# Nanobody design against a HicA family toxin

The target is a HicA family toxin from a bacterial type II toxin-antitoxin system.

Target sequence: MKGNEFIKRVRKYARANGISFEWHPEMGRGSHGVLILGNHRTVVRNPKDELKTGTLSSMFNQLDLKKEDI

Starting nanobody, numbered sequentially along the chain: EVQLQASGGGLVQAGGSLRLSCAASGSNFFLLETAWYRQSPGKERELVAKSDNAGTEYADSVKGRFTISNDAAKNTVDLQMNSLKPEDTAVYYCNAFIFEIRRGSYSTYDVWGQGTQVTVSS

All structures and binding outcomes described here come from computational prediction, not from experiment.

## Ile101Arg

Changing Ile101 to arginine in the nanobody's CDR3 is predicted to be beneficial. The starting design cannot be placed on the target with confidence, so there are no earlier contacts to compare. In the mutant, Arg101 forms a salt bridge with target Glu22 and rests against target Ile36, both strand residues. A positive charge paired with this glutamate probably helps to fix the loop in place. This mutant becomes the parent sequence, the design on which further changes are made.

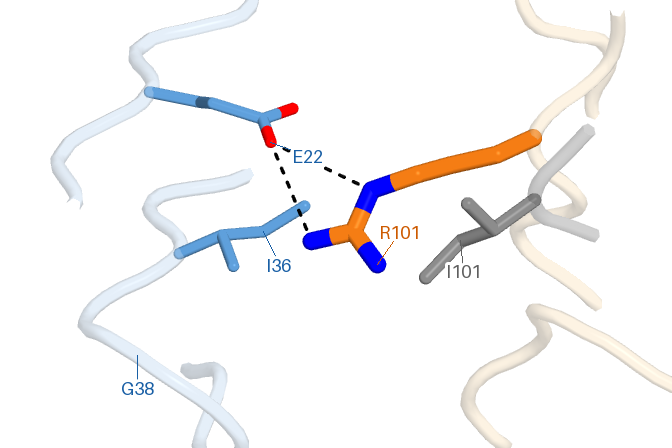
Ile101Arg near target Glu22, Ile36 and Gly38, with the old side chain in gray, the new one in orange and target residues in blue. In every panel, a dashed line is a polar contact in that particular model; the text follows the consensus of the predictions, so the two can differ.

## Asn53Asp

Asn53Asp, in CDR2, is predicted to be deleterious. Asn53 hydrogen-bonds to target Thr42 and Arg45 and to the backbone of target Val43, while its own backbone bonds to target Ser58. Aspartate replaces this network with a salt bridge to Arg45 and contact with Val43 and Arg45, and binder Leu32 also loses touch with Val43. An amide can both donate and accept hydrogen bonds, whereas a carboxylate only accepts, which may be why the new charge pair does not compensate. The parent sequence keeps Asn53.

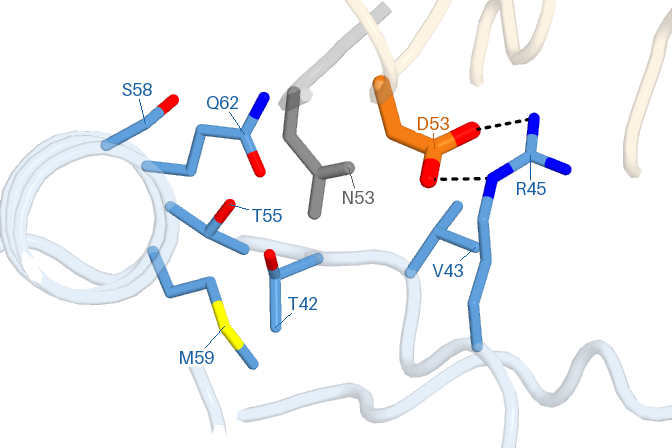
Asn53Asp with target Thr42, Val43, Arg45 and Ser58.

## Phe30Asn

A strongly deleterious effect is predicted for Phe30Asn in CDR1. The phenylalanine lies against target Ile36, Asn39, His40 and Arg41, and with asparagine in its place the complex no longer has a reliable modelled arrangement. A small polar side chain presumably cannot cover this surface as the ring does. Phe30 stays.

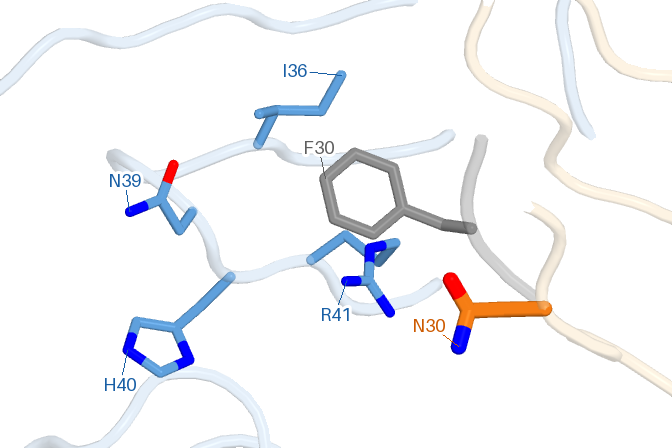
Phe30Asn beside target Ile36, Asn39, His40 and Arg41.

## Asn53Ser

Serine in place of Asn53 is predicted to be deleterious. Ser53 touches target Val43 and preserves the hydrogen bonds involving the Val43 backbone and target Ser58, but those to target Thr42 and Arg45 disappear. The shorter side chain seems unable to span the site. As with aspartate, giving up the amide's network appears costly in this parent sequence, which is left unchanged.

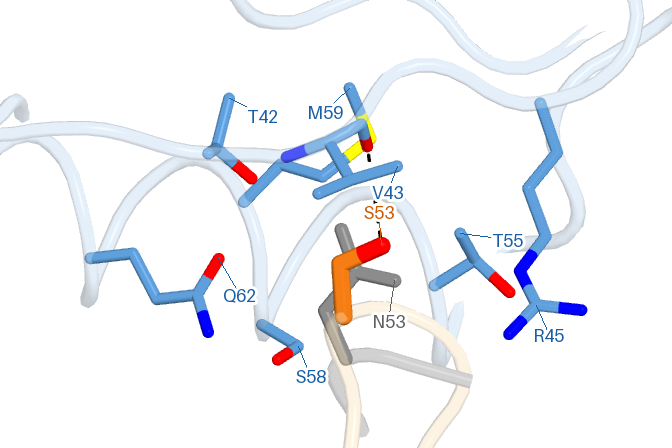
Asn53Ser with target Thr42, Val43, Arg45 and Ser58.

## Phe99Ile

The CDR3 change Phe99Ile is predicted to be beneficial. Phe99 contacts target His24, Val34 and Ile36, whereas isoleucine keeps Val34 and trades the others for Met27, in a target loop. Binder Tyr106 now leans on target Glu22 and Ile36, and binder Ala54 meets target Arg45. The site remains filled by a hydrophobic side chain, and the gain may come from how its neighbours settle around the smaller residue. Ile99 is carried forward.

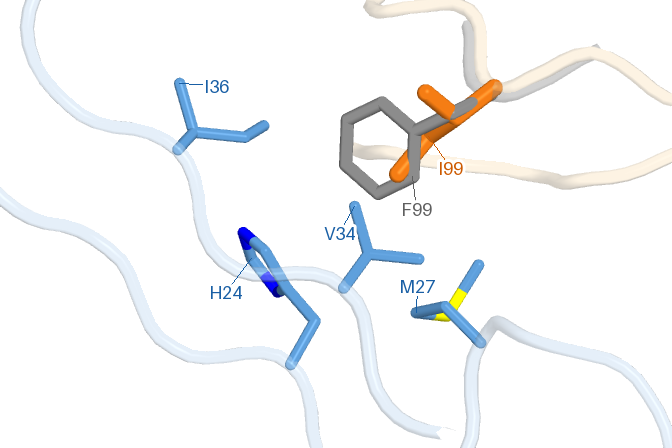
Phe99Ile among target His24, Met27, Val34 and Ile36.

## Gly55Glu

For Gly55Glu in CDR2, the predicted effect is deleterious. Gly55 has no lasting contact with the target, while the glutamate lies along target Arg45 and forms a salt bridge with it. Binder Ala54 gains contact with target Thr55, but binder Asn53 loses its hydrogen bond to Arg45. The new acid may be drawing the arginine away from an existing partner. The change is not kept.

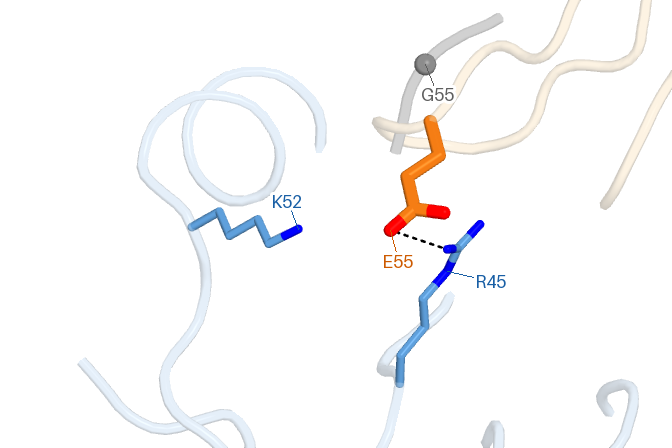
Gly55Glu near target Arg45 and Lys52.

## Leu31Ile + Asn53Asp + Ile99Phe + Tyr106Arg

Together, these changes across all three CDRs are predicted to be beneficial. Ile31 makes the same backbone hydrogen bond to target Arg41 as Leu31. Asp53 again exchanges the asparagine's hydrogen bonds for a salt bridge with target Arg45. The restored Phe99 reaches target His24 and Ile36 as well as Met27 and Val34.

Tyr106 hydrogen-bonds to target Glu22 and sits against Glu22, His24 and Ile36. Its replacement, Arg106, forms a salt bridge with Glu22 and lies across His24 and Met27. Elsewhere, binder Leu32 shifts from target Val43 to Arg41, and binder Ala54 draws back from Arg45.

No single change can be credited. Asp53 and Phe99 were each the less favored option when compared singly, so either their costs are outweighed or their effects depend on context. All four changes enter the parent sequence.

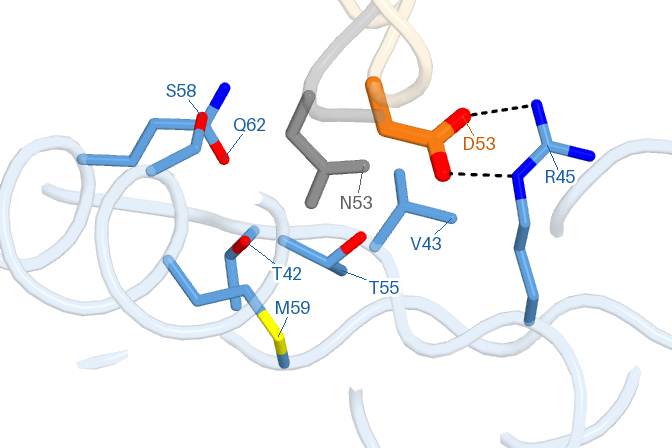
The Asn53Asp change of this mutant, with target Thr42, Val43, Arg45 and Ser58.

## Asp110Trp

Replacing Asp110 of CDR3 with tryptophan is predicted to be deleterious. The aspartate forms a salt bridge with Arg29 in a target loop, and tryptophan offers only surface contact with that arginine. Binder Lys50 also ends up close to Arg29, bringing like charges together. This part of the target appears to need a counter-charge more than a large ring, and Asp110 is retained.

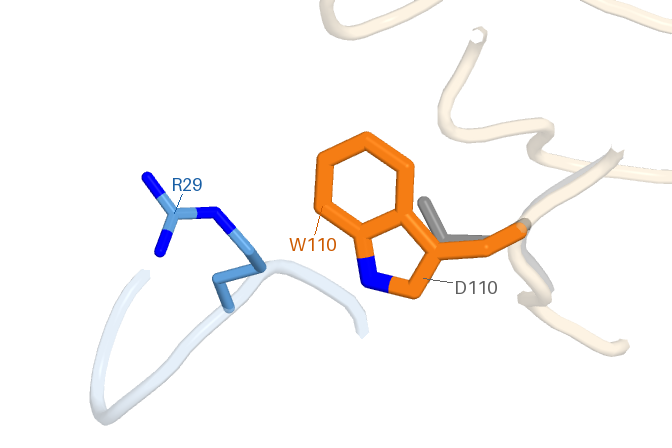
Asp110Trp next to target Arg29.

## Gly55Glu alongside Asp53

In the current parent sequence, Gly55Glu is predicted to be neutral. Neither glycine nor glutamate holds a steady contact with the target here. Binder Asp53 leaves target Val43 and Arg45, gaining a salt bridge with target Arg41 and a hydrogen bond to target Gln62, while binder Glu33 sits less closely against target Arg29. These gains and losses seem to cancel, and the parent sequence keeps Gly55.

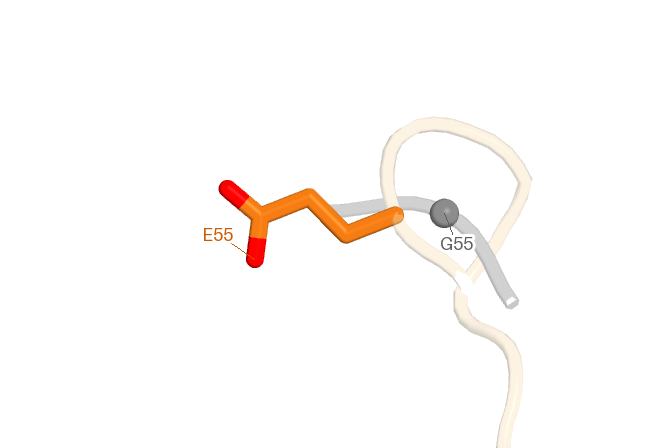
Gly55Glu, with no target residue near enough to be drawn.

## Phe30Met

Phe30Met is predicted to be strongly deleterious. Methionine still touches target Ile36, Asn39 and Arg41 but misses His40, and binder Glu33 no longer rests against target Arg29. These modest losses do not fully explain so large an effect. Considered with Phe30Asn, the result suggests that the site needs the broad, rigid ring and that hydrophobicity alone is insufficient. Phe30 remains.

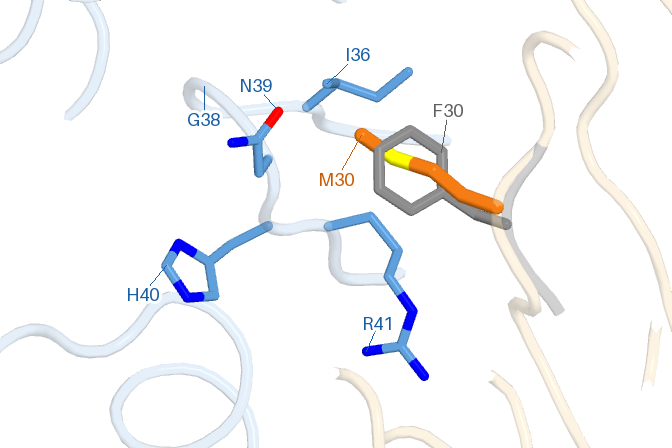
Phe30Met beside target Ile36, Asn39, His40 and Arg41.

## Arg106Ile

The prediction for Arg106Ile in CDR3 is strongly deleterious. Isoleucine maintains the contacts with target His24 and Met27 but cannot form the salt bridge with target Glu22. Both tyrosine and arginine give Glu22 a polar partner, so losing that interaction is the likely cause. The parent sequence retains Arg106.

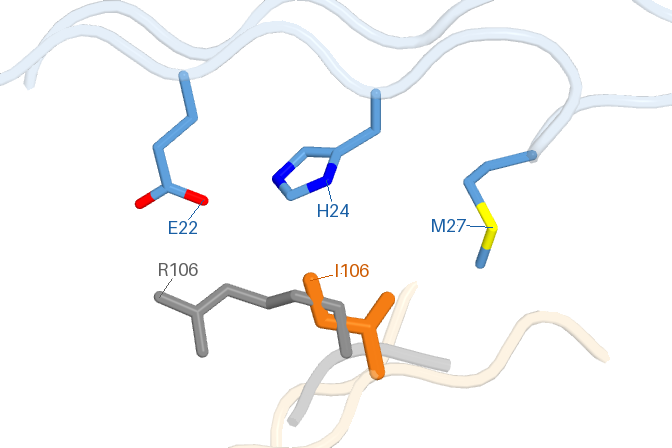
Arg106Ile with target Glu22, His24 and Met27.

## Ala54Glu + Phe97Tyr + Ile98Val + Arg101Ile

This combination of CDR2 and CDR3 changes is predicted to be strongly deleterious. Ala54 only grazes target Arg45, whereas Glu54 forms a salt bridge with it. Phe97 lies over target Gly28 and Arg29, and Tyr97 gives up Gly28 while adding a hydrogen bond to the Arg29 backbone. Position 98 makes no stable contact with either side chain.

Ile101 loses the arginine's salt bridge to target Glu22 and just brushes target Ile36. In CDR1, Phe30 separates from target Asn39 and His40, and Leu32 from target Arg41. Reversing the earlier Ile101Arg gain is a plausible contributor, but the changes cannot be separated in this mutant. None is adopted.

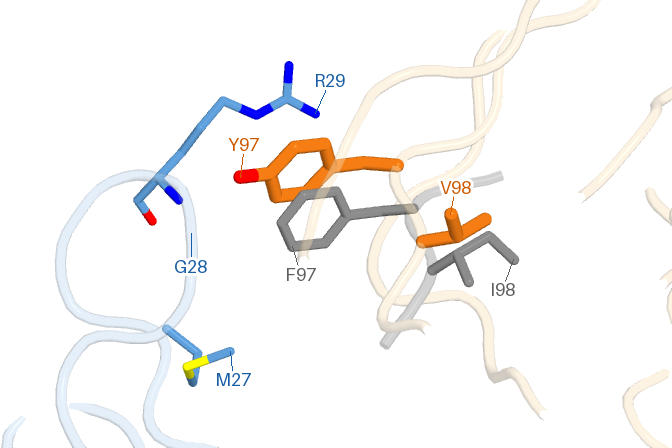
The Phe97Tyr and Ile98Val changes near target Met27, Gly28 and Arg29.

## Phe97Asn

Asparagine at CDR3 position 97 is predicted to be deleterious. Where Phe97 covers target Gly28 and Arg29, Asn97 makes only a glancing contact with Arg29. Binder Arg101 gains contact with target Ile36, but binder Leu32 loses target Arg41. A flat ring probably suits the exposed backbone of this glycine-containing loop better than a short amide does. Phe97 is kept.

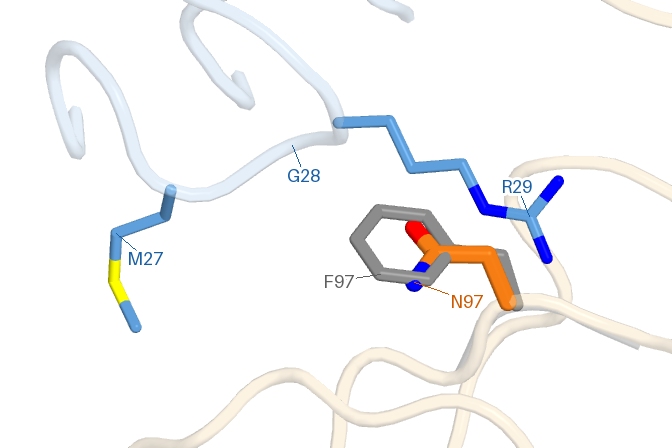
Phe97Asn beside target Met27, Gly28 and Arg29.

## Arg101Asn

Arg101Asn is predicted to have a strongly deleterious effect. The salt bridge to target Glu22 disappears, the asparagine finds no consistent partner, and binder Leu32 parts from target Arg41. With isoleucine also disfavored here, the position seems to need the length and positive charge of arginine, not simply a polar group. Arg101 stays in the parent sequence.

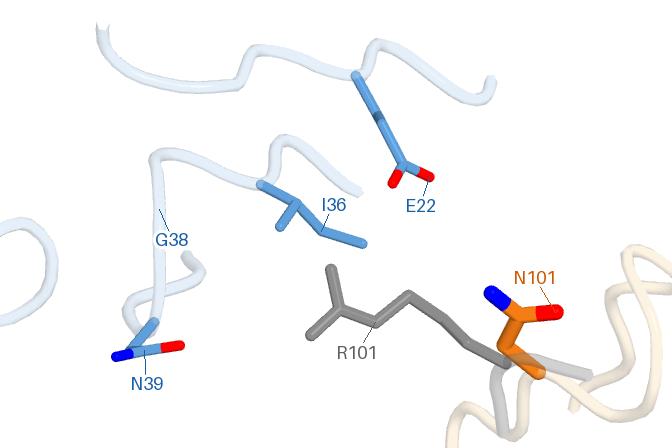
Arg101Asn near target Glu22, Ile36, Gly38 and Asn39.

## Glu33Ile + Asp52Ser + Phe97Gly + Phe99Glu

A strongly deleterious outcome is predicted when these changes are made together, and the nanobody can no longer be docked with confidence. In the parent sequence, Glu33 of CDR1 forms a salt bridge with target Arg29, and Asp52 of CDR2 forms one with target Arg45. Phe97 covers target Gly28 and Arg29, while Phe99 fills the patch of target His24, Met27, Val34 and Ile36. The mutant removes these acids and rings and puts a charge at a largely hydrophobic site. Any of these could contribute, and all four changes are discarded.

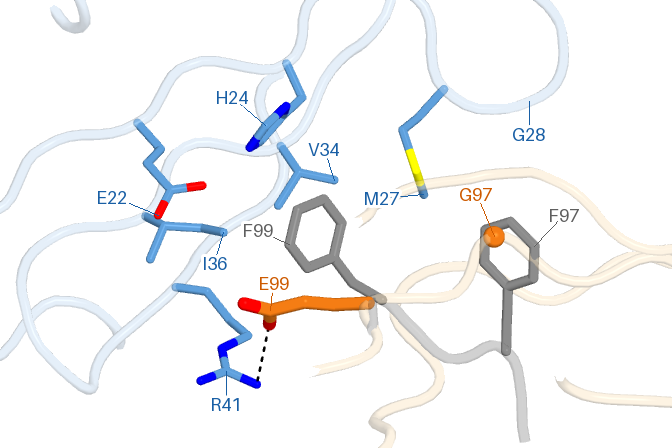
The Phe99Glu and Phe97Gly changes with target His24, Met27, Gly28, Val34 and Ile36.

## Ala54Gln + Gly55Glu

This pair of CDR2 changes is predicted to be beneficial. Ala54 scarcely reaches target Arg45, but Gln54 hydrogen-bonds to target Thr42, Arg45, Gln62 and the Val43 backbone, and nestles against Ser58 and Met59 of the target helix. Glu55 forms a salt bridge with Arg45, where glycine had no steady contact.

Binder Asp53 moves from Val43 and Arg45 to a salt bridge with target Arg41. The backbone of binder Asp52 bonds to Gln62, binder Leu32 regains Val43, and binder Glu33 loses some contact with target Arg29 while keeping its salt bridge.

Gly55Glu alone is predicted to be neutral in the same parent sequence, so the gain appears to require Gln54, either by itself or in cooperation with Glu55. Its amide takes over much of the network that Asn53 once made. Both changes are carried forward.

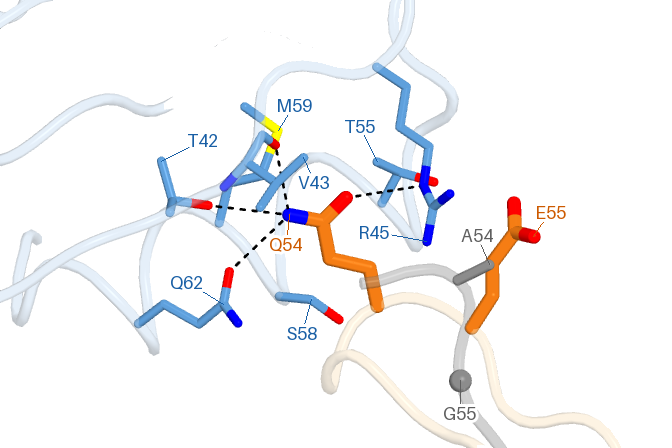
Ala54Gln and Gly55Glu with target Thr42, Val43, Arg45, Ser58, Met59 and Gln62.

## Final design

The best design overall carries Leu31Ile + Asn53Asp + Ala54Gln + Gly55Glu + Ile101Arg + Tyr106Arg. It is predicted to be a large improvement on the starting nanobody, and its interface is modelled with confidence.

Final sequence: EVQLQASGGGLVQAGGSLRLSCAASGSNFFILETAWYRQSPGKERELVAKSDDQETEYADSVKGRFTISNDAAKNTVDLQMNSLKPEDTAVYYCNAFIFERRRGSRSTYDVWGQGTQVTVSS

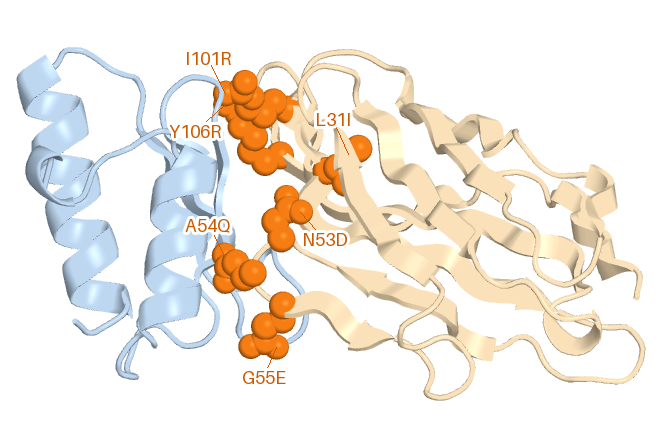
The whole final complex, with the target in pale blue, the binder in pale orange and side chains that differ from the start as orange spheres.

## What the predictions favor against this target

The predictions favor long, positively charged side chains facing target Glu22, supplied by binder Arg101 and Arg106. They also favor phenylalanine at binder position 30, over target Ile36 and Asn39 to Arg41, and a ring at position 97, over target Gly28 and Arg29. Binder position 99 suits a hydrophobic residue against target Met27 and Val34, with the preference between isoleucine and phenylalanine possibly depending on its neighbours. Binder Leu32 adds hydrophobic contact with target Val34 and Val43, and binder Thr108 bonds to the backbone of target Met27.

The target's arginines are met by binder acids: Arg29 by Glu33 and Asp110, Arg41 by Asp53, and Arg45 by Asp52 and Glu55. Of these, only Asp110 is supported by a single change. The polar site around target Thr42, Val43 and Arg45 appears to favor an amide that can donate and accept hydrogen bonds, provided by binder Gln54 in the final design.

The predictions argue against removing the charge at binder positions 101, 106 or 110, and against replacing the rings at 30 or 97 with small or flexible side chains. They also caution against adding an acid near target Arg45 at the expense of existing hydrogen bonds, since a new salt bridge does not by itself ensure better predicted binding.